Client: The target is 2-dehydro-3-deoxygalactonokinase from Symbiopectobacterium, possibly just one domain of it: MRFYRQRTSIPYFYGRYKYCENKRLTIMFVVIDCGSTNTRLYLIKDQAVISKNEIPVGVNSTAATGNNVALKEGIATGFQQLLTQESLTLNDVRFAIASGMITSNLGLVEIPHLTAPVNIDDLATFARQYRDPAIFPIDIPVVFIPGIKNAAGKGSHRWI

The starting minibinder is: DEEERERARKEFLRKAASFNVAFKSGDNEEEREKVLSDLAQKLLDYPDEVILIFDALEEEDEQ

This is the structural model for those sequences.
Amino acid sequence: MRFYRQRTSIPYFYGRYKYCENKRLTIMFVVIDCGSTNTRLYLIKDQAVISKNEIPVGVNSTAATGNNVALKEGIATGFQQLLTQESLTLNDVRFAIASGMITSNLGLVEIPHLTAPVNIDDLATFARQYRDPAIFPIDIPVVFIPGIKNAAGKGSHRWI
Amino acid sequence: DEEERERARKEFLRKAASFNVAFKSGDNEEEREKVLSDLAQKLLDYPDEVILIFDALEEEDEQ
């Protein structure tokens, strides 16, 4: 049982890195929602969105230029702006979750859309985790969630 | 332990995937932020799993 093992054994592993003095773990992460024309970024700390940013770059930039350089640069800039708004650095952010058009063939990594109906296990199975500058311009782990396409045209739910 | 890490990753991905569906269904910024807060609470119920998943990736950098 997880409570029987006591959480202090994991703080020993963190104690070598930075958490031996803290009474409570603070985990900050970023959610990235990439669309056709813009990308929204949300910084989450302590169960709340503490900063957000929107950049006027989406996958249409990839279609227009034939590569995803502008998208990568826009995301890097928007991510840095999030950190600067809160006087934080990348060392403060543990991971990112990315979804939306970012997993299309015009995004950062192509993950085929799953055809509804899908269950959560299918989404989790095809989600992919990277820490690779060729894919994601920020040096932290990122998890990409695949999109869903509907057989019937239910507009707001055609993809995730 | 690799088995424990894989189990933790699977649970994390289930939470992230289920949250993302609700997030995309939101019609305004306030609804989306509530979904993000709920995600953060679900992840922080098991912070050791998040640490186990992502600190294992950092261990490769020490080689």
């Amino acid at each position: 049982m997880r409570f029987y093992r006591q959480r202090t054994s994991i703080p020993y592993f963190y104690g070598r890195y930075k958490y031996c003095e803290n009474k409570r773990l603070t985990i900050m992460f970023v959610v990235i929602d990439c669309g056709s024309t813009n990308t929204r970024l949300y910084l989450i700390k302590d169960q709340a969105v503490i900063s957000k940013n929107e950049i006027p770059v989406g996958v249409n930039s990839t279609a227009a230029t034939g590569n995803n350089v502008a998208l990568k640069e826009g995301i890097a800039t928007g991510f840095q702006q999030l950190l600067t708004q809160e006087s934080l650095t990348l060392n403060d952010v543990r991971f990112a979750i990315a979804s939306g058009m970012i997993t299309s063939n015009l995004g950062l990594v192509e993950i085929p859309h799953l055809t509804a109906p899908v269950n959560i296990d299918d989404l989790a199975t095809f989600a992919r985790q990277y820490r690779d500058p060729a894919i994601f311009p920020i040096d932290i782990p990122v998890v990409f969630i695949p999109g869903i396409k509907n057989a019937a045209g239910k507009g707001s739910h055609r993809w995730i | 332990d690799e088995e424990e890490r894989e189990r933790a990753r699977k649970e994390f991905l289930r939470k992230a995937a289920s949250f993302n569906v609700a997030f995309k269904s939101g019609d305004n910024e306030e609804e989306r932020e509530k979904v993000l807060s709920d995600l953060a609470q679900k992840l922080l119920d098991y912070p050791d799993e998040v640490i186990l998943i992502f600190d294992a990736l950092e261990e490769e950098d020490e080689q």

Consultant: All structures and outcomes here are computed rather than measured, so every effect on binding is a prediction.

Client: The first design pairs p.Asp55Glu with p.Glu58Arg in the binder's tail. Asp55 grazes the target's Tyr14 and Arg94, and Glu58 forms a salt bridge with that arginine. What happens?

Consultant: It underperforms the start in silico, with no reliable pose. Reversing a charge beside the target's Arg94 may cause repulsion, but the two replacements cannot be separated.

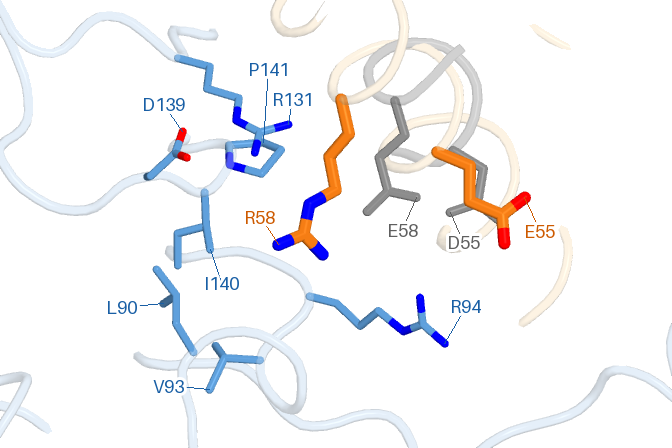
Replacements p.Asp55Glu and p.Glu58Arg near the target's Arg94 and Arg131, with old side chains gray, new ones orange and target residues blue. These views use one predicted model apiece and draw its polar contacts as dashes; some don't hold up in repeat predictions, and the text doesn't count them.

Client: What about p.Ala17Gly in helix 1, where the alanine rests against the target's Leu123?

Consultant: This underperforms in silico. Glycine only skims the target's Leu123 and Ile145, the binder shifts, and its Asn20 loses a hydrogen bond to the target's Ser99. The methyl group probably both fills space and steadies the helix.

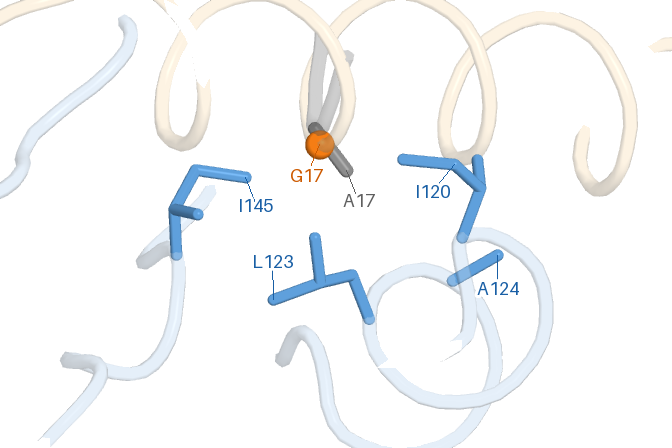
Replacement p.Ala17Gly beside the target's Leu123 and Ile145.

Client: Next come p.Leu13Lys and p.Ser37Ala. Leu13 nestles against the target's Ala124, Ala127 and Val143, while Ser37, in helix 2, hydrogen-bonds to the target's Gln47 backbone.

Consultant: The pair underperforms in silico, and its placement is uncertain. A charge on a greasy patch or the missing hydroxyl could each be responsible.

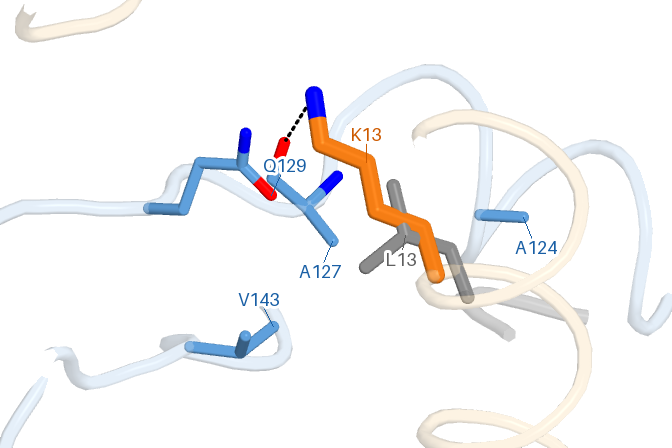
Replacement p.Leu13Lys near the target's Ala124, Ala127 and Val143.

Client: And p.Phe54Tyr? That helix 3 ring lies against the target's Phe95 and Pro141.

Consultant: In silico it underperforms, giving no dependable complex. The added hydroxyl may be hard to accommodate among nonpolar neighbours.

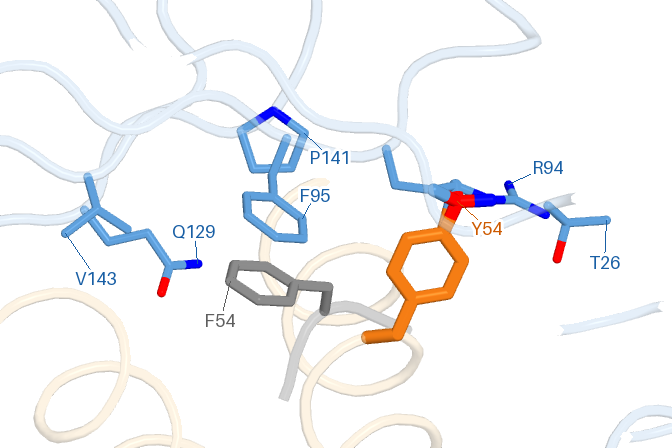
Replacement p.Phe54Tyr near the target's Phe95 and Pro141.

Client: How does p.Ala16Phe fare? Ala16, in helix 1, just brushes the target's Ile97 and Ile145.

Consultant: It underperforms badly in silico. No convincing pose emerges, perhaps because the gap there is too narrow for a ring.

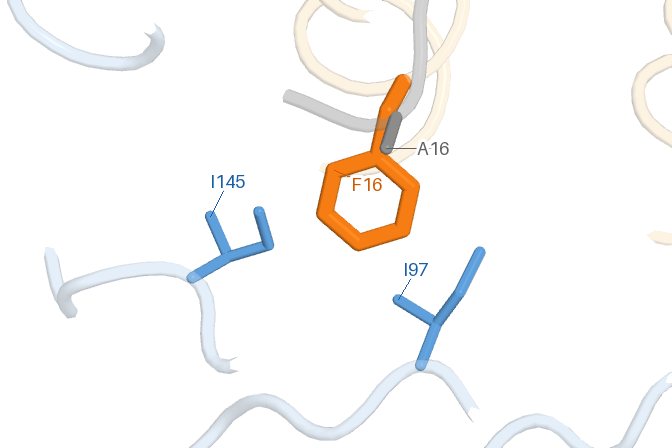
Replacement p.Ala16Phe by the target's Ile97 and Ile145.

Client: Take p.Asp55Arg, at the aspartate that lightly touches the target's Tyr14 and Arg94.

Consultant: That underperforms by a wide margin in silico, without a trustworthy pose. A long, positive side chain plausibly sits poorly beside the target's Arg94.

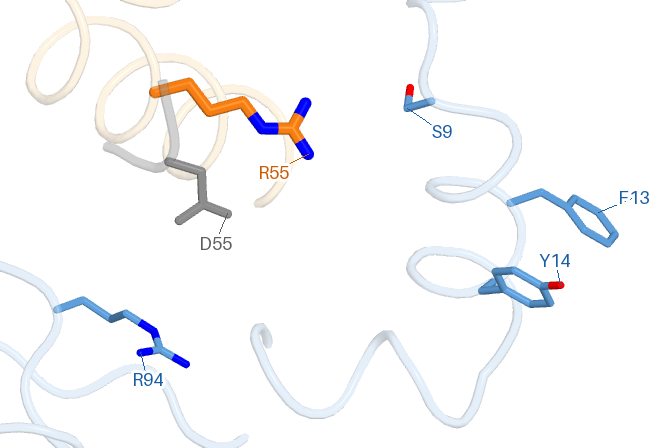
Replacement p.Asp55Arg near the target's Tyr14 and Arg94.

Client: What does p.Ser37Ala do alone, at the serine bonded to the target's Gln47 backbone?

Consultant: By itself it underperforms in silico and leaves the docking unresolved, suggesting that the hydroxyl's bond matters. The earlier pairing therefore cannot be blamed simply on Lys13.

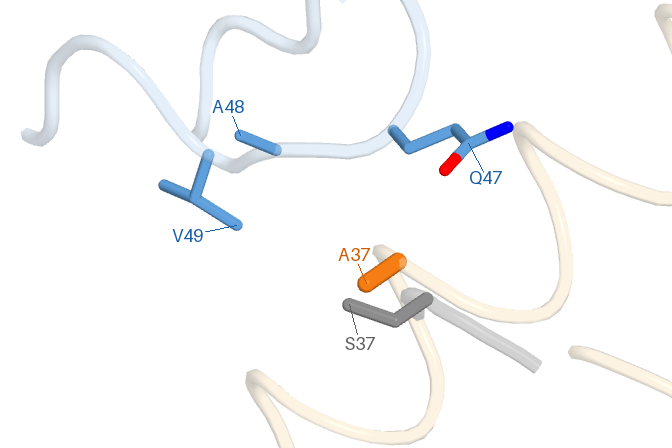
Replacement p.Ser37Ala beside the target's Gln47, Ala48 and Val49.

Client: Now p.Ser18Ala with p.Glu62Gln. Ser18, in helix 1, leans on the target's Ile120, and Glu62, in the tail, has no lasting contact.

Consultant: Together they underperform in silico, and no pose is credible. The contacts offer little explanation, so the starting design remains the running best.

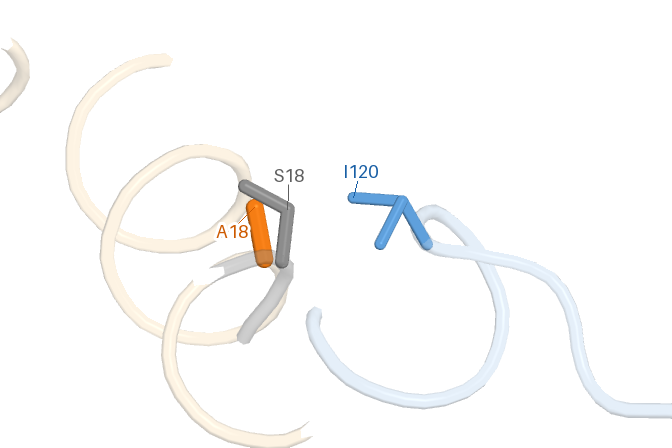
Replacement p.Ser18Ala next to the target's Ile120.

Client: Then p.Ser18Ile with p.Lys24Gln, both in helix 1? Ser18 meets the target's Ile120, and Lys24 makes a salt bridge with its Asp33.

Consultant: This design far outperforms the start in silico and becomes the running best. Ile18 keeps the Ile120 contact, now with a larger hydrophobic surface. Gln24 hydrogen-bonds to the target's Asp33 and Ser99, and the binder's Arg32 takes up a salt bridge with Asp33. Better packing and a rearranged polar network may both contribute; neither replacement can take sole credit.

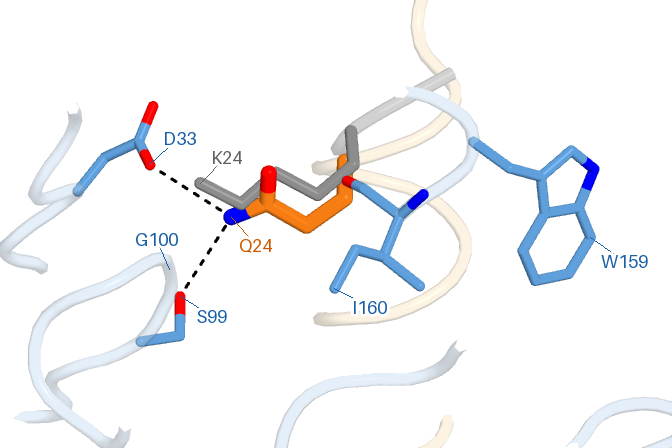
Replacement p.Lys24Gln near the target's Asp33 and Ser99.

Client: On that background, consider p.Leu13Lys with p.Ile18Gly. Leu13 covers the target's Ala124, Ala127 and Val143, and Ile18 its Ile120.

Consultant: In silico this heavily underperforms the running best, with no settled pose. Both replacements remove hydrophobic cover from helix 1, and glycine may also loosen it, but their shares are unknown.

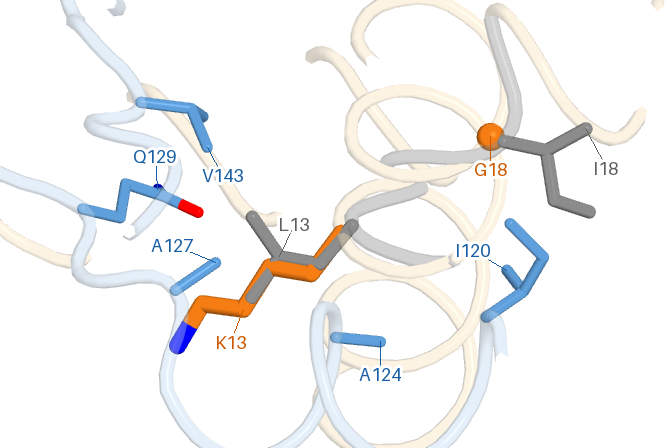
Replacements p.Leu13Lys and p.Ile18Gly facing the target's Ile120, Ala124, Ala127 and Val143.

Client: What of p.Pro47Val? This helix 3 proline makes only glancing contact with the target's Leu25.

Consultant: The design underperforms severely in silico and cannot be placed reliably. So faint a contact hardly explains that; proline may instead help shape the binder's backbone.

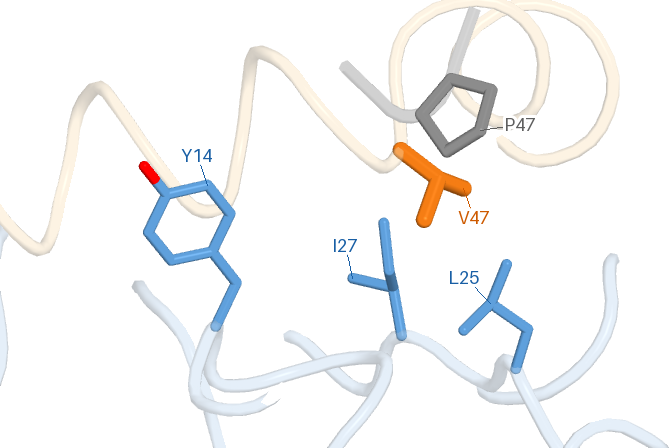
Replacement p.Pro47Val near the target's Leu25 and Ile27.

Client: Next are p.Leu13Phe and p.Asn20Ser in helix 1. Leu13 sits on the target's Ala124, Ala127 and Val143; Asn20 bonds to its Ser99 and touches its Ile145.

Consultant: They roughly match the running best in silico and are not carried forward. Phe13 extends the contact to the target's Arg128 and Gln129. Ser20 still touches Ile145 but loses the Ser99 bond, and the binder's Gln24 and Arg32 lose their bonds to the target's Asp33. Extra packing may offset the polar losses.

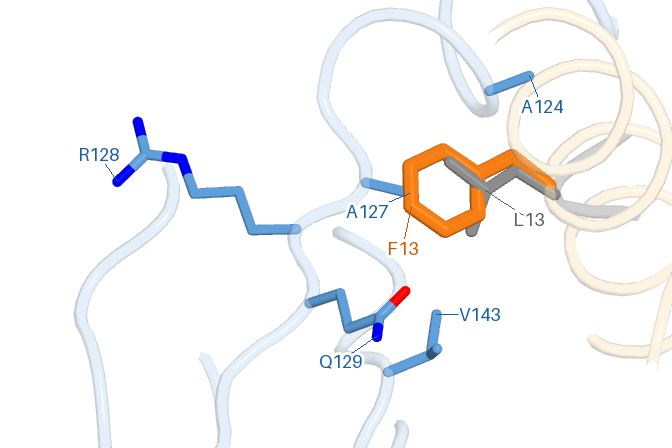
Replacement p.Leu13Phe among the target's Ala124, Ala127, Arg128, Gln129 and Val143.

Client: And p.Leu44Glu? In helix 2, that leucine contacts the target's Ile27, Asp46 and Gln47.

Consultant: It outperforms the running best in silico and takes its place. The binder shifts, and Glu44 hydrogen-bonds to the target's Ile27 backbone and Gln47 while still lying against Ile27. Glutamate probably suits this partly polar spot because its stem packs while its tip accepts hydrogen bonds.

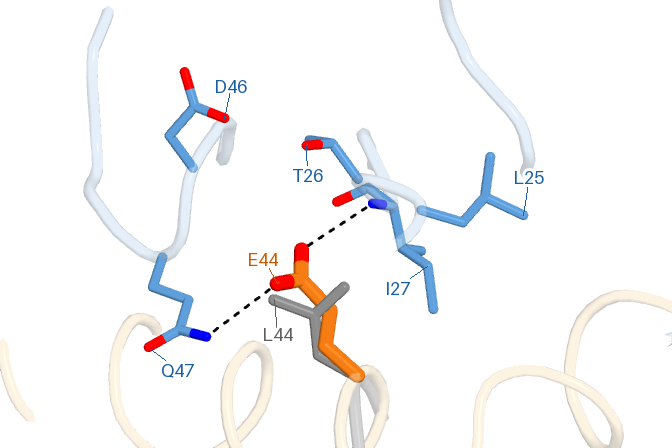
Replacement p.Leu44Glu near the target's Ile27, Asp46 and Gln47.

Client: With Glu44 in place, how about p.Phe54His? The phenylalanine here touches the target's Phe95, Gln129, Pro141 and Val143.

Consultant: In silico, it underperforms sharply. The pose moves and His54 keeps no steady contact. The binder's Val50 also leaves the target's Phe95, and its Asp55 loses a salt bridge to the target's Arg94. A smaller, more polar ring seems unable to anchor helix 3.

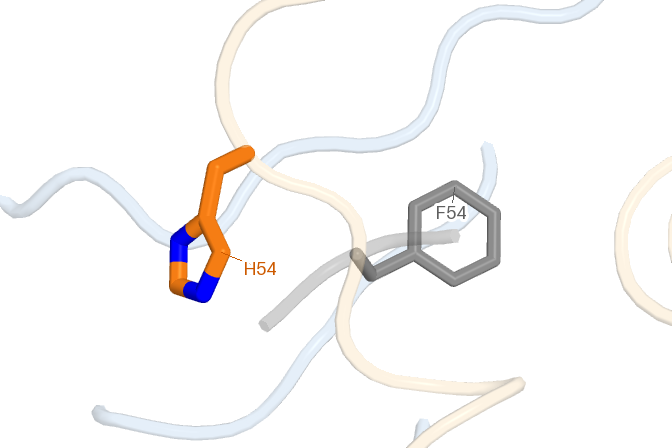
Replacement p.Phe54His, with the old binder laid onto the new pose and no target residue near enough to draw.

Client: What comes of p.Gln24His, where glutamine bonds to the target's Asp33 and Ser99?

Consultant: It comes out about level in silico, so Gln24 stays. In a shifted pose, His24 keeps the Ser99 bond and meets the target's Trp159, while its link to Asp33 and the binder's Arg32 salt bridge disappear. The ring contact may compensate.

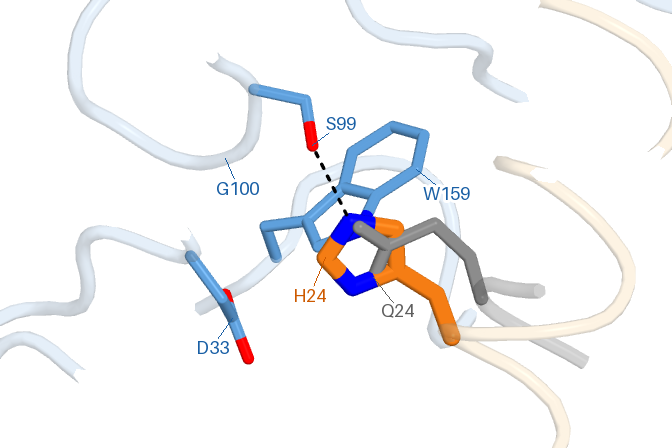
Replacement p.Gln24His near the target's Asp33, Ser99 and Trp159.

Client: Consider p.Pro47Tyr. In the running best, the proline only brushes the target's Ile27.

Consultant: The design underperforms in silico. Tyr47 does reach the target's Tyr19, Arg24, Leu25 and Ile27, and bonds to the Leu25 backbone. However, the binder's Glu44 stops packing against Ile27, and its Asp55 loses the bridge to the target's Arg94. As with valine, giving up proline's backbone constraint may be costly.

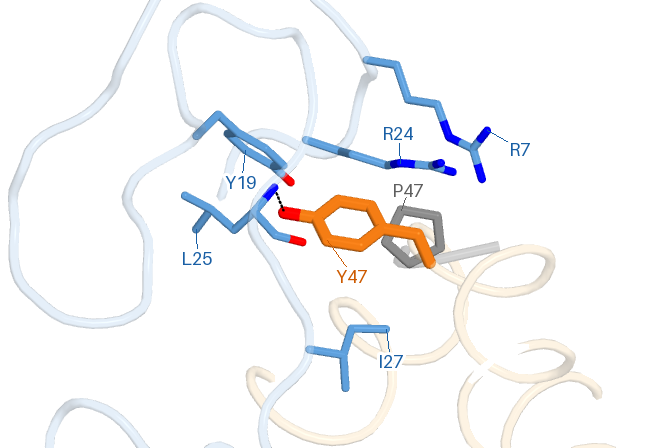
Replacement p.Pro47Tyr among the target's Tyr19, Arg24, Leu25 and Ile27.

Client: How about p.Phe54Asn, at the ring seated on the target's Phe95, Gln129, Pro141 and Val143?

Consultant: It underperforms greatly in silico, yielding no believable pose. Tyrosine, histidine and asparagine all add polarity here, which suggests this patch prefers a wholly nonpolar ring.

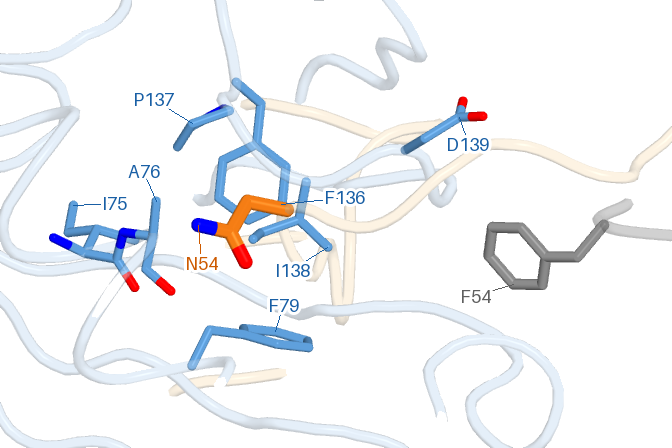
Replacement p.Phe54Asn, with the variant laid onto the earlier design's pose and the target's Phe79, Phe136 and Pro137 among the residues drawn.

Client: And p.Glu44Gln? The glutamate lies against the target's Ile27 and bonds to its backbone and to Gln47.

Consultant: This one underperforms in silico. Gln44 gives up those contacts and bonds to the target's Leu25 backbone instead. Polarity alone seems insufficient: a carboxylate accepts hydrogen bonds through both oxygens, an arrangement that neither glutamine nor leucine offers.

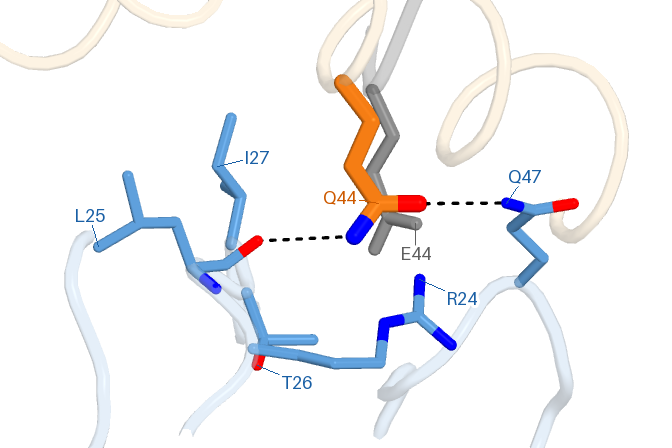
Replacement p.Glu44Gln near the target's Leu25, Ile27 and Gln47.

Client: Which design is best overall?

Consultant: The one carrying p.Ser18Ile, p.Lys24Gln and p.Leu44Glu, which far outperforms the start in silico and has a confidently predicted interface: DEEERERARKEFLRKAAIFNVAFQSGDNEEEREKVLSDLAQKLEDYPDEVILIFDALEEEDEQ

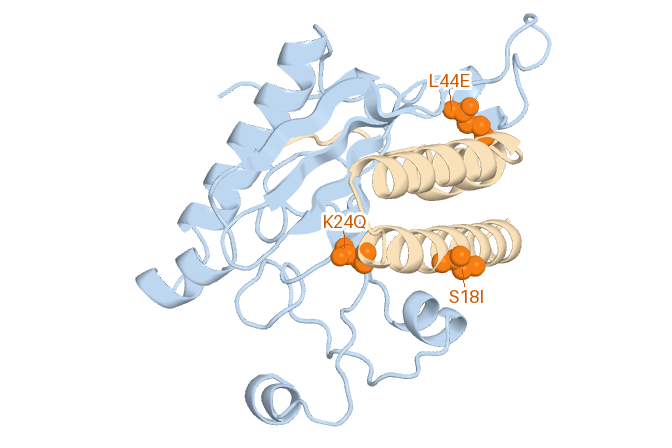
The final complex, with the target pale blue, the binder pale orange and side chains that differ from the start as orange spheres.

Client: So what does this target want from a binder?

Consultant: The predictions favor a hydrophobic face edged by well-placed polar groups. In binder helix 1, that means a nonpolar residue at 13, alanines at 16 and 17, and Ile18 against the target's Ile120. Ile18 arrives together with Gln24, which bonds to the target's Asp33 and Ser99; histidine does about as well at 24.

In helix 2, the binder's Leu36, Leu39, Ala40 and Leu43 cover the target strands around Phe29, Val31 and Tyr42, though these positions go untested. The predictions favor Ser37 for the target's Gln47 backbone and Glu44 for its Ile27 backbone and Gln47. Further along, they favor Pro47, Phe54 on the target's Phe95 and Pro141, and an acidic tail facing its arginines.

They disfavor glycine in helix 1, bulk at 16, polar groups at 54 and positive charge near the target's Arg94. As the binder's Tyr47 shows, added contacts need not improve predicted binding.